Editing a nanobody against an Actinoplanes response regulator

An arginine projects from a helix of the target, a response regulator from Actinoplanes, offering a binder both a charged tip and a long aliphatic stem. Around it lie nonpolar helical residues, and close by runs a loop in which a phenylalanine and a histidine sit between two prolines. The structures described here are computed rather than measured, as is every gain or loss in binding.

Target sequence: MADILVAENVLDLQDVLRRLFQRARHEVRVTGNGTDTLEQALEQAPDLLVMNPALPEIDGLEVCRRLRADLRTRDVPILILSVHQYPAEKDAARQAGADEYLGKPFHPAELLSRARVLLARNTG

Starting nanobody: EVQLVESGGGLVQAGGSLRLSCAASGSTSRYLVMRWYRQAPGKQRELVASINMFEDINYVDSVKGRFTISRDNAENTLYLQMNSLKPEDTAVYYCWDLGLALSSDDYWGQGTQVTVSS

Predicted structure:
């Protein structure tokens, strides 16, 4: 149904996220670092980016900033999955261009619900 | 703060059985991937059994058919039923939870000692 890019370097979580969205009938691409995330998103803008802010190479907030600066990807919905839930960290993610912020650990149903809301906003 | 507490170990004769339990204190952490590991003296910690949110279960070959991993989501508890125990199963057993591992570097509880005598 949608093309979802999952950027997560912890392989156990990457596998869970990929399978969770695939079972929800989405096409899923996975990356393990910020460099590959930027490359894949710029090559083909996903309908949703689900991203760890602490990616190797290029961190996830910098990925957000670069995607927002490029016309090909500036409107891609971005959901940040983070172990940190302090207000300052949520604000930094929002300022970098993230649309949503969800803590780790998370309930799978909540992740799917928030992803669905973000995907619905991108009805072009 | 979430902590994992292993219990149910002890001294048992070869061929015997033990049931290990792992309780999570604090928040619910029932979800993504949970595992049992073990570490014998002088050896590296090794994976024993894994269960994920999709109910996929995997075992290391040496315990297949003898050990059963399960969980009780209502009680937020992970179990390892260990049957037909052998002396080579002697180790400290640790439970592991992906959610906690994501929140804490290299978190491990005290574990529970299993000693299998011949």
């Amino acid at each position: 149904m949608a093309d979802i890019l999952v950027a997560e370097n912890v392989l156990d979580l990457q596998d869970v996220l990929r399978r969770l969205f695939q079972r929800a009938r989405h096409e899923v691409r996975v990356t393990g670092n910020g460099t590959d995330t930027l490359e894949q998103a710029l090559e083909q803008a996903p309908d949703l980016l689900v991203m760890n802010p602490a990616l190797p190479e290029i961190d996830g907030l910098e990925v957000c900033r670069r995607l927002r600066a490029d016309l090909r990807t500036r409107d891609v919905p971005i959901l940040i999955l983070s172990v940190h839930q302090y207000p300052a960290e949520k604000d930094a993610a929002r300022q970098a261009g993230a649309d949503e912020y969800l803590g780790k650990p998370f309930h799978p149903a909540e992740l799917l619900s928030r992803a669905r809301v973000l995907l619905a906003r991108n009805t072009g | 703060e979430v902590q994992l507490v292993e219990s149910g170990g002890g001294l048992v004769q070869a061929g015997g059985s033990l049931r290990l339990s792992c309780a999570a204190s604090g928040s619910t952490s029932r979800y993504l991937v949970m595992r049992w590991y073990r570490q014998a003296p002088g050896k590296q910690r090794e994976l024993v059994a894994s269960i994920n949110m999709f109910e996929d279960i995997n075992y290391v070959d040496s315990v297949k058919g003898r050990f059963t991993i399960s969980r009780d989501n209502a009680e937020n508890t992970l179990y390892l039923q260990m049957n037909s125990l052998k002396p080579e199963d002697t180790a400290v057993y640790y439970c592991w939870d992906l959610g906690l591992a994501l929140s804490s570097d290299d978190y491990w509880g005290q574990g529970t000692q299993v000693t299998v005598s011949s």

Residues are numbered sequentially along each chain, not by an antibody scheme. In the starting model, that arginine, target R19, formed a salt bridge with D56 in the nanobody's CDR2. In the same loop, F54 lay against target R19, L20 and R23, and M53 met target P108. In CDR1, Y31 hydrogen-bonded to target H107 and touched P108, while L32 sat among target V16, F106 and P108. Binder R35 paired with target D12. From CDR3, L98 reached target D12 and L13, and L102 reached target V10 and L13.

Each design was made from the best one so far, called the parent, and compared with it. The starting nanobody was the first parent.

Design 1. The F54M variant was predicted to bind the target far less strongly than the parent. The CDR2 phenylalanine had rested against target L20 and the arginines R19 and R23, and with methionine the nanobody could not be placed reliably on the target. A flat ring can cover a leucine and lie along arginine side chains, which a thin, flexible chain probably does less well. F54 was retained.

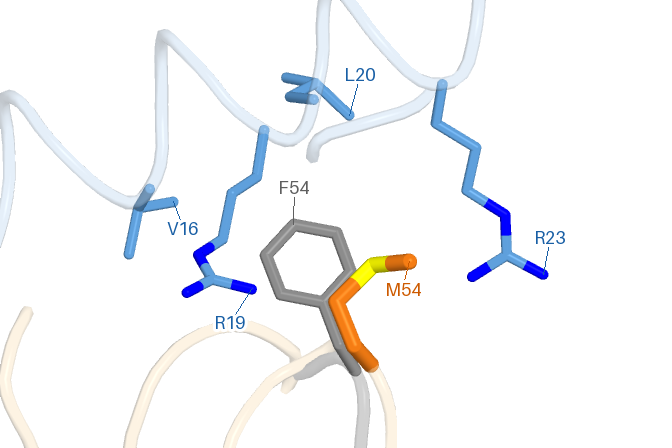
F54M beside target V16, R19, L20 and R23, with the old side chain in gray, the new one in orange and target residues in blue. In every panel, a dashed line is a polar contact in that particular model; a bond that most other predictions lack is treated as absent in the text.

Design 2. L32T, when placed in the parent, shifted predicted binding sharply downward. Leucine in CDR1 had spanned the space between V16 on the target helix and F106 and P108 in the target loop. The variant had no dependable binding geometry. Threonine is shorter and partly polar, so it presumably filled this nonpolar space poorly, and the edit was dropped.

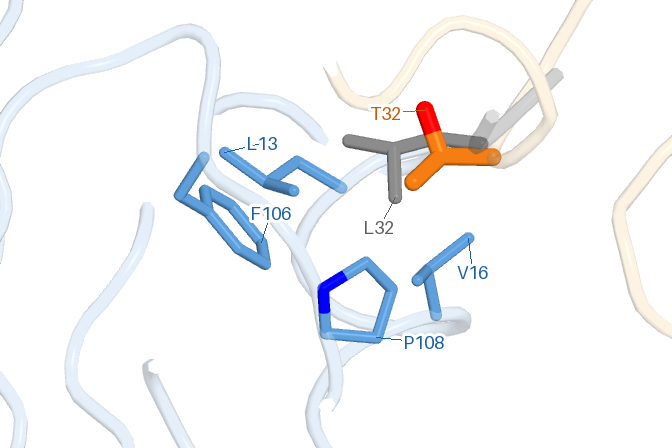
L32T among target L13, V16, F106 and P108.

Design 3. For V33F, computed binding was much lower. Valine at this CDR1 position had only grazed target V16, and the phenylalanine variant gave no trustworthy complex. A light contact need not mean that much room is available, and the ring may have been too large to fit. The parent was unchanged.

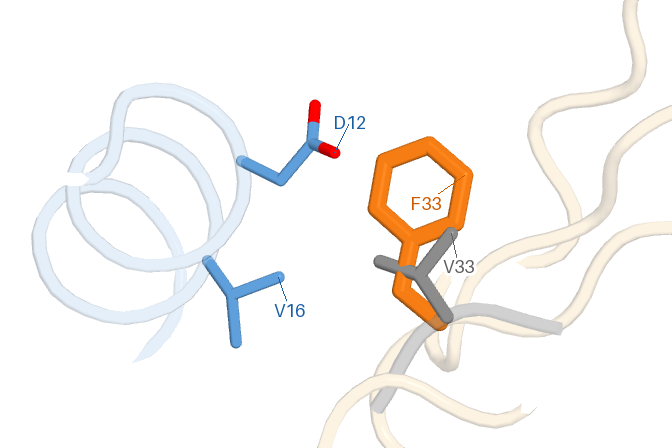
V33F near target D12 and V16.

Design 4. The Y31M/M53A variant appeared in the prediction to bind far less strongly than the parent. The edits removed the CDR1 tyrosine that hydrogen-bonded to target H107 and shortened the CDR2 methionine, and both original residues had touched target P108. No reliable arrangement emerged. Poorer coverage of the proline is a possible cause, but the loss could not be assigned to either edit, and neither was kept.

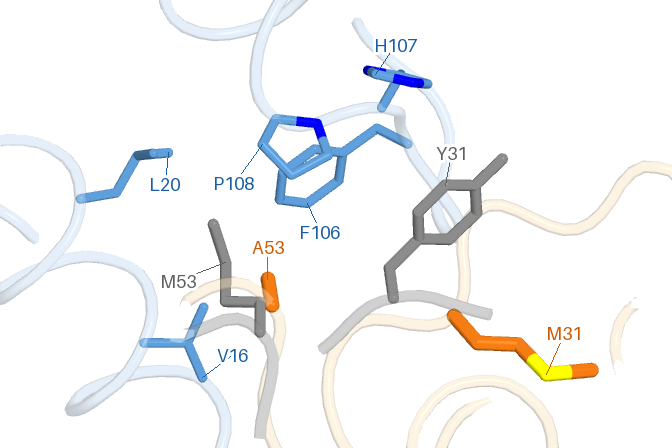
Y31M/M53A with target V16, L20, F106, H107 and P108.

Design 5. L32I shifted modelled binding unfavorably, though less severely than threonine had. The variant could not be positioned with confidence, so the fate of leucine's contacts with target V16, F106 and P108 was unknown. Isoleucine is just as nonpolar but branches nearer the backbone, which suggests that shape mattered here as well as hydrophobicity. The edit was discarded.

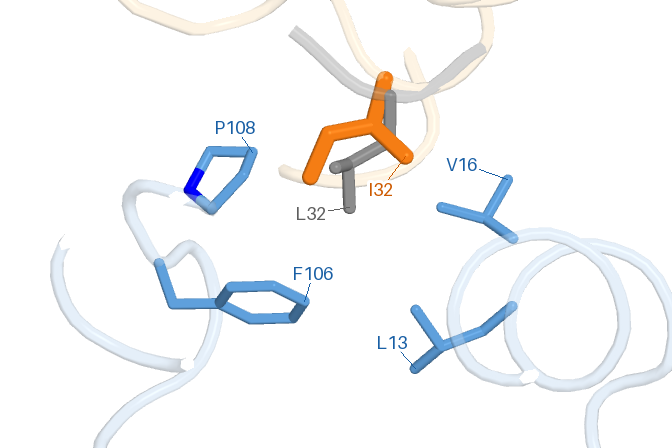
L32I among target L13, V16, F106 and P108.

Design 6. For R30F/L32Y, predicted binding was higher. Y32 preserved the leucine's contacts with target V16, F106 and P108, extended to P105, and hydrogen-bonded to the backbone of F106. Neither arginine nor phenylalanine at binder position 30 engaged the target consistently, and binder L102 lost its contact with target V10. Tyrosine suits a nonpolar recess edged by exposed backbone, since it carries a hydroxyl at the end of a ring. It was thus the likelier source of the gain, although it was not tested alone. This design became the parent.

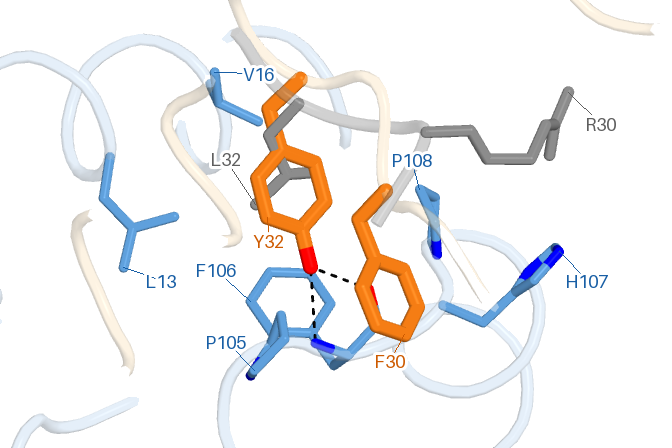
R30F/L32Y with target L13, V16 and the loop from P105 to P108.

Design 7. The F30R/G99S variant was expected to bind more strongly than its parent. The restored arginine in CDR1 now lay along target P105, F106 and H107 and hydrogen-bonded to H107, contacts it had lacked at the start. In CDR3, serine settled against target P105, which glycine had only brushed. Both edits added contact with the target loop, and their shares of the gain could not be separated. Both were carried forward, giving a parent that differed from the start by L32Y/G99S.

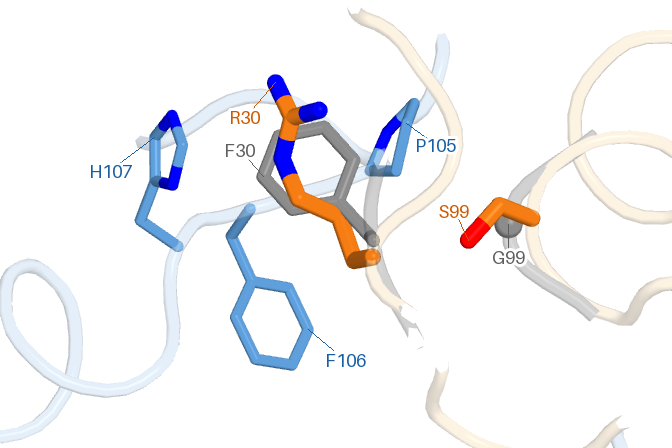
F30R/G99S beside target P105, F106 and H107.

Design 8. N52Y/F54W, introduced into CDR2, moved computed binding steeply downward. Where N52 had scarcely reached target R19, tyrosine contacted V16 and R19 and hydrogen-bonded to D15. Tryptophan stayed against target R19 and R23 but lost V16 and L20, both of which F54 touched in this parent, and binder S99 parted from target P105. The larger rings may have gained new contacts at the expense of a closer nonpolar fit. Neither edit was adopted.

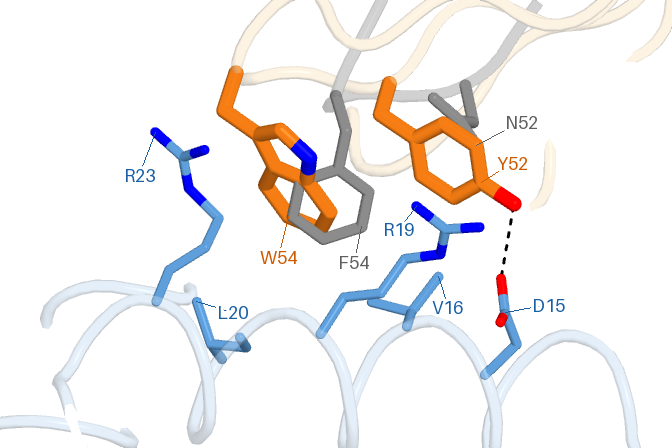
N52Y/F54W against target D15, V16, R19, L20 and R23.

Design 9. For R30G/M53F, modelled binding was far lower. Glycine gave up the arginine's contacts with target P105, F106 and H107, and binder Y32 also lost touch with P105. F53 met target L20 and P108, just as M53 did in the parent. A looser hold of CDR1 on the target loop is a plausible explanation, though the stiffer, bulkier residue at binder position 53 may have contributed. The parent stood.

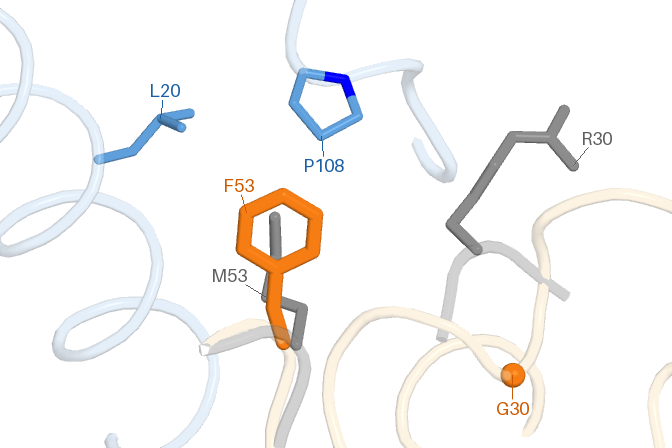
R30G/M53F near target L20 and P108, with the old binder superimposed on the new pose.

Design 10. The D56E/L98M variant was predicted to bind much less strongly than the parent. E56 still formed the salt bridge with target R19, and M98 in CDR3 still met target D12 and L13. Elsewhere, the hydrogen bond from binder R30 to target H107 disappeared. These contacts did not readily explain so large a loss from two conservative edits, and both were set aside.

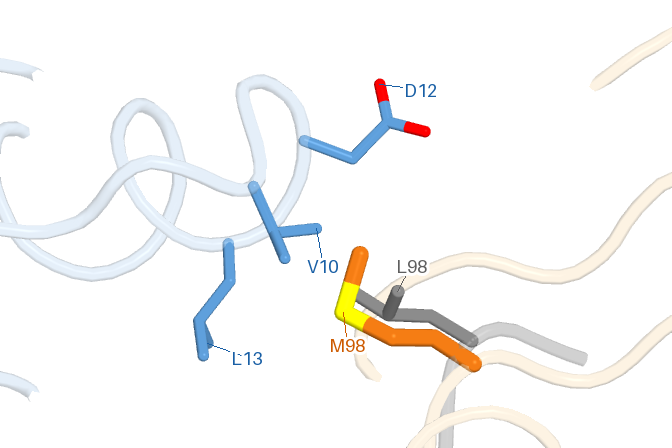
The L98M edit beside target V10, D12 and L13.

Design 11. D56N, made alone in the parent, caused a large unfavorable shift in predicted binding. The salt bridge with target R19 dwindled to a glancing contact. Because asparagine is nearly the size and shape of aspartate but neutral, the comparison pointed to negative charge as an important property at this CDR2 position. D56 was retained.

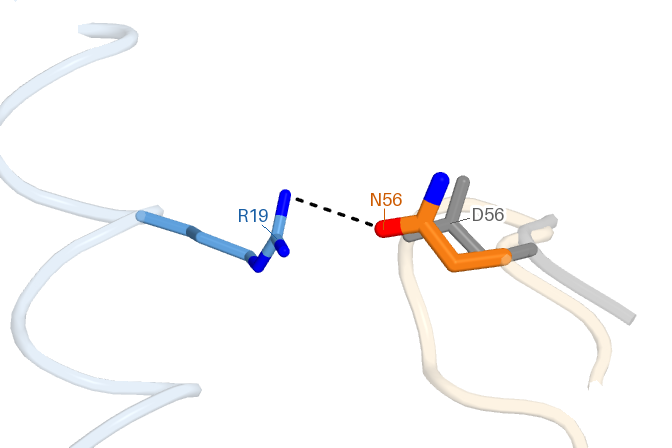
D56N opposite target R19.

Design 12. For V33I, computed binding was higher. Valine had only just reached target V16, whereas isoleucine rested against both V16 and D12. One extra carbon apparently closed a small gap beside the target helix. Set against the result for phenylalanine in design 3, this suggested room for a modest aliphatic extension but not for a ring. I33 joined the parent.

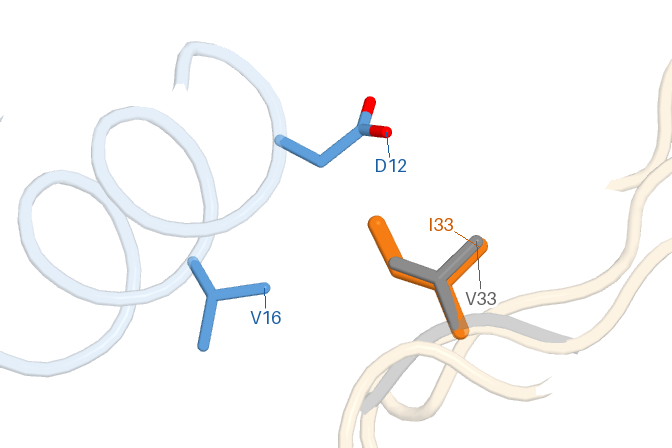
V33I near target D12 and V16.

Design 13. The D56R variant seemed, by prediction, to bind far less strongly than the parent. The edit replaced the acidic partner of target R19 with another positive residue, and no credible complex was obtained. Loss of the salt bridge, probably compounded by repulsion, would agree with the result for asparagine. The edit was rejected.

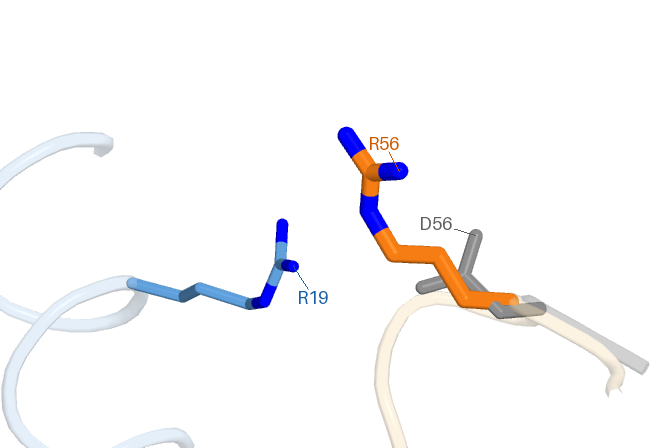
D56R opposite target R19.

Design 14. F54H/S103E, when placed in the parent, greatly weakened modelled binding. F54 had covered target V16, L20 and the arginines R19 and R23, while S103 in CDR3 had only skimmed target P105. The variant's placement was uncertain. Histidine is smaller and more polar than phenylalanine, and a poor fit would be consistent with the other edits at position 54, but a cost from the new glutamate could not be excluded. Neither edit was kept.

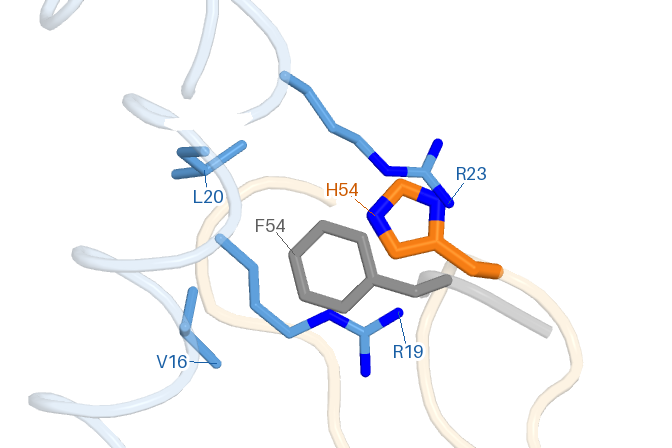
F54H with target V16, R19, L20 and R23, the variant superimposed on the earlier design's pose.

Design 15. For Y32N, predicted binding was much lower. Tyrosine had contacted target V16, P105, F106 and P108 while bonding to the F106 backbone, and the variant found no well-defined position. Asparagine can form hydrogen bonds, but it probably lacked both the reach and the nonpolar surface that this recess called for. Y32 stayed.

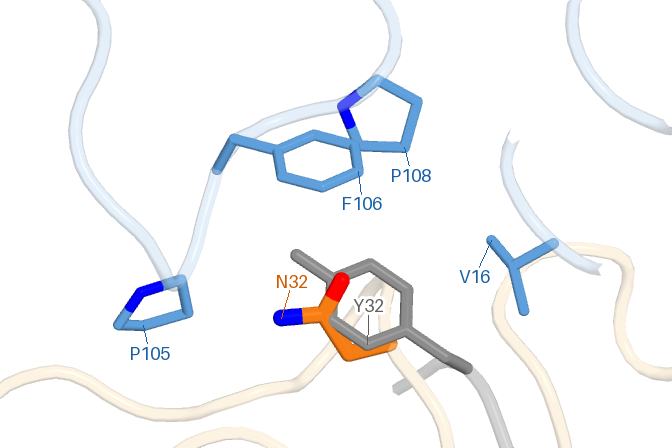
Y32N among target V16, P105, F106 and P108.

Design 16. The Y32Q/D56Q variant was computed to bind far less strongly than the parent. It removed both the ring lodged against the target loop and the charge paired with target R19, and it yielded no reliable complex. Neutral amides had already fared poorly at each position separately, so either edit might have been enough to cause the loss. Both were dropped.

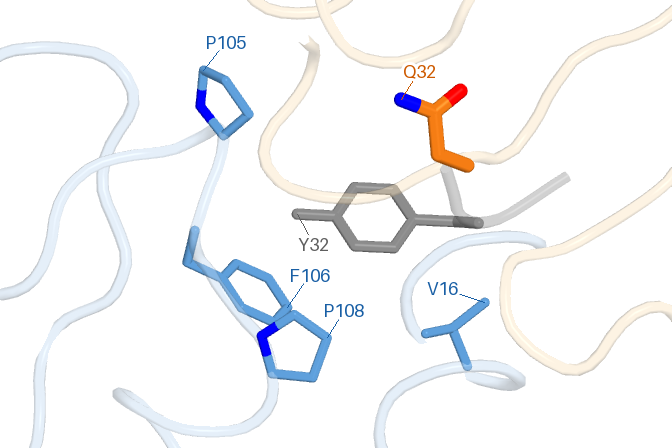
The Y32Q edit among target V16, P105, F106 and P108.

Design 17. R30V, when placed in the parent, shifted predicted binding favorably. Valine remained against target P105 and H107 but gave up the arginine's contact with F106 and its hydrogen bond to H107. That bond was evidently dispensable, and the contacts alone did not explain the gain. A compact side chain may cover the loop at less cost in flexibility and desolvation than arginine, while supplying surface that glycine lacks. The edit was kept.

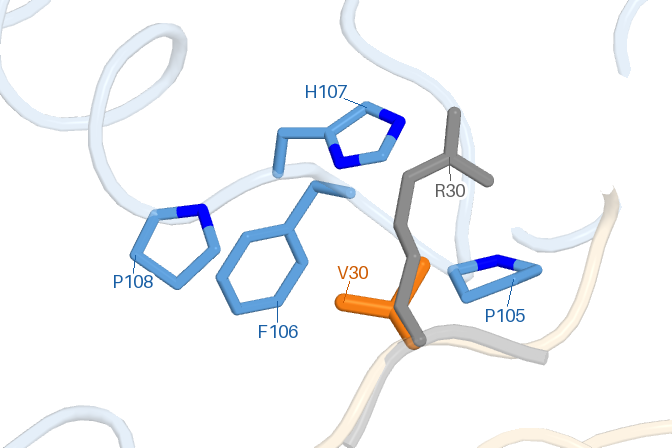
R30V beside target P105, F106, H107 and P108.

Design 17 was the best overall. It carried R30V/L32Y/V33I/G99S relative to the starting nanobody, was predicted to bind far better than that nanobody, and had a confidently modelled interface.

Final sequence: EVQLVESGGGLVQAGGSLRLSCAASGSTSVYYIMRWYRQAPGKQRELVASINMFEDINYVDSVKGRFTISRDNAENTLYLQMNSLKPEDTAVYYCWDLSLALSSDDYWGQGTQVTVSS

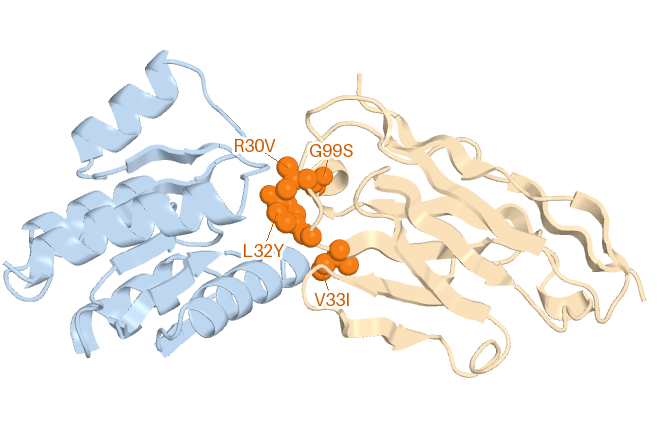
The final complex, with the target in pale blue, the binder in pale orange and the side chains that differ from the start as orange spheres.

The predictions favor a binder that holds the target's helix and neighboring loop together. On the helix, they favor phenylalanine at binder position 54, across target V16, R19, L20 and R23, with aspartate at 56 to pair with R19 and isoleucine at 33 to meet D12 and V16. Toward the loop, they favor a large, mostly nonpolar residue at binder position 32, with the best designs using a tyrosine that bonds to the target F106 backbone. Compact binder residues V30 and S99 lie against target P105, although S99 was never tested alone. The salt bridge from binder R35 to target D12 and the nonpolar side chains of binder M53, L98 and L102 complete the interface, but their separate contributions were not established.

The predictions disfavor short polar or beta-branched residues at binder position 32, a bulky ring at 33, and neutral or positive residues at 56. Even chemically similar replacements call for caution, since every design that altered F54 or D56 was predicted to bind much more weakly.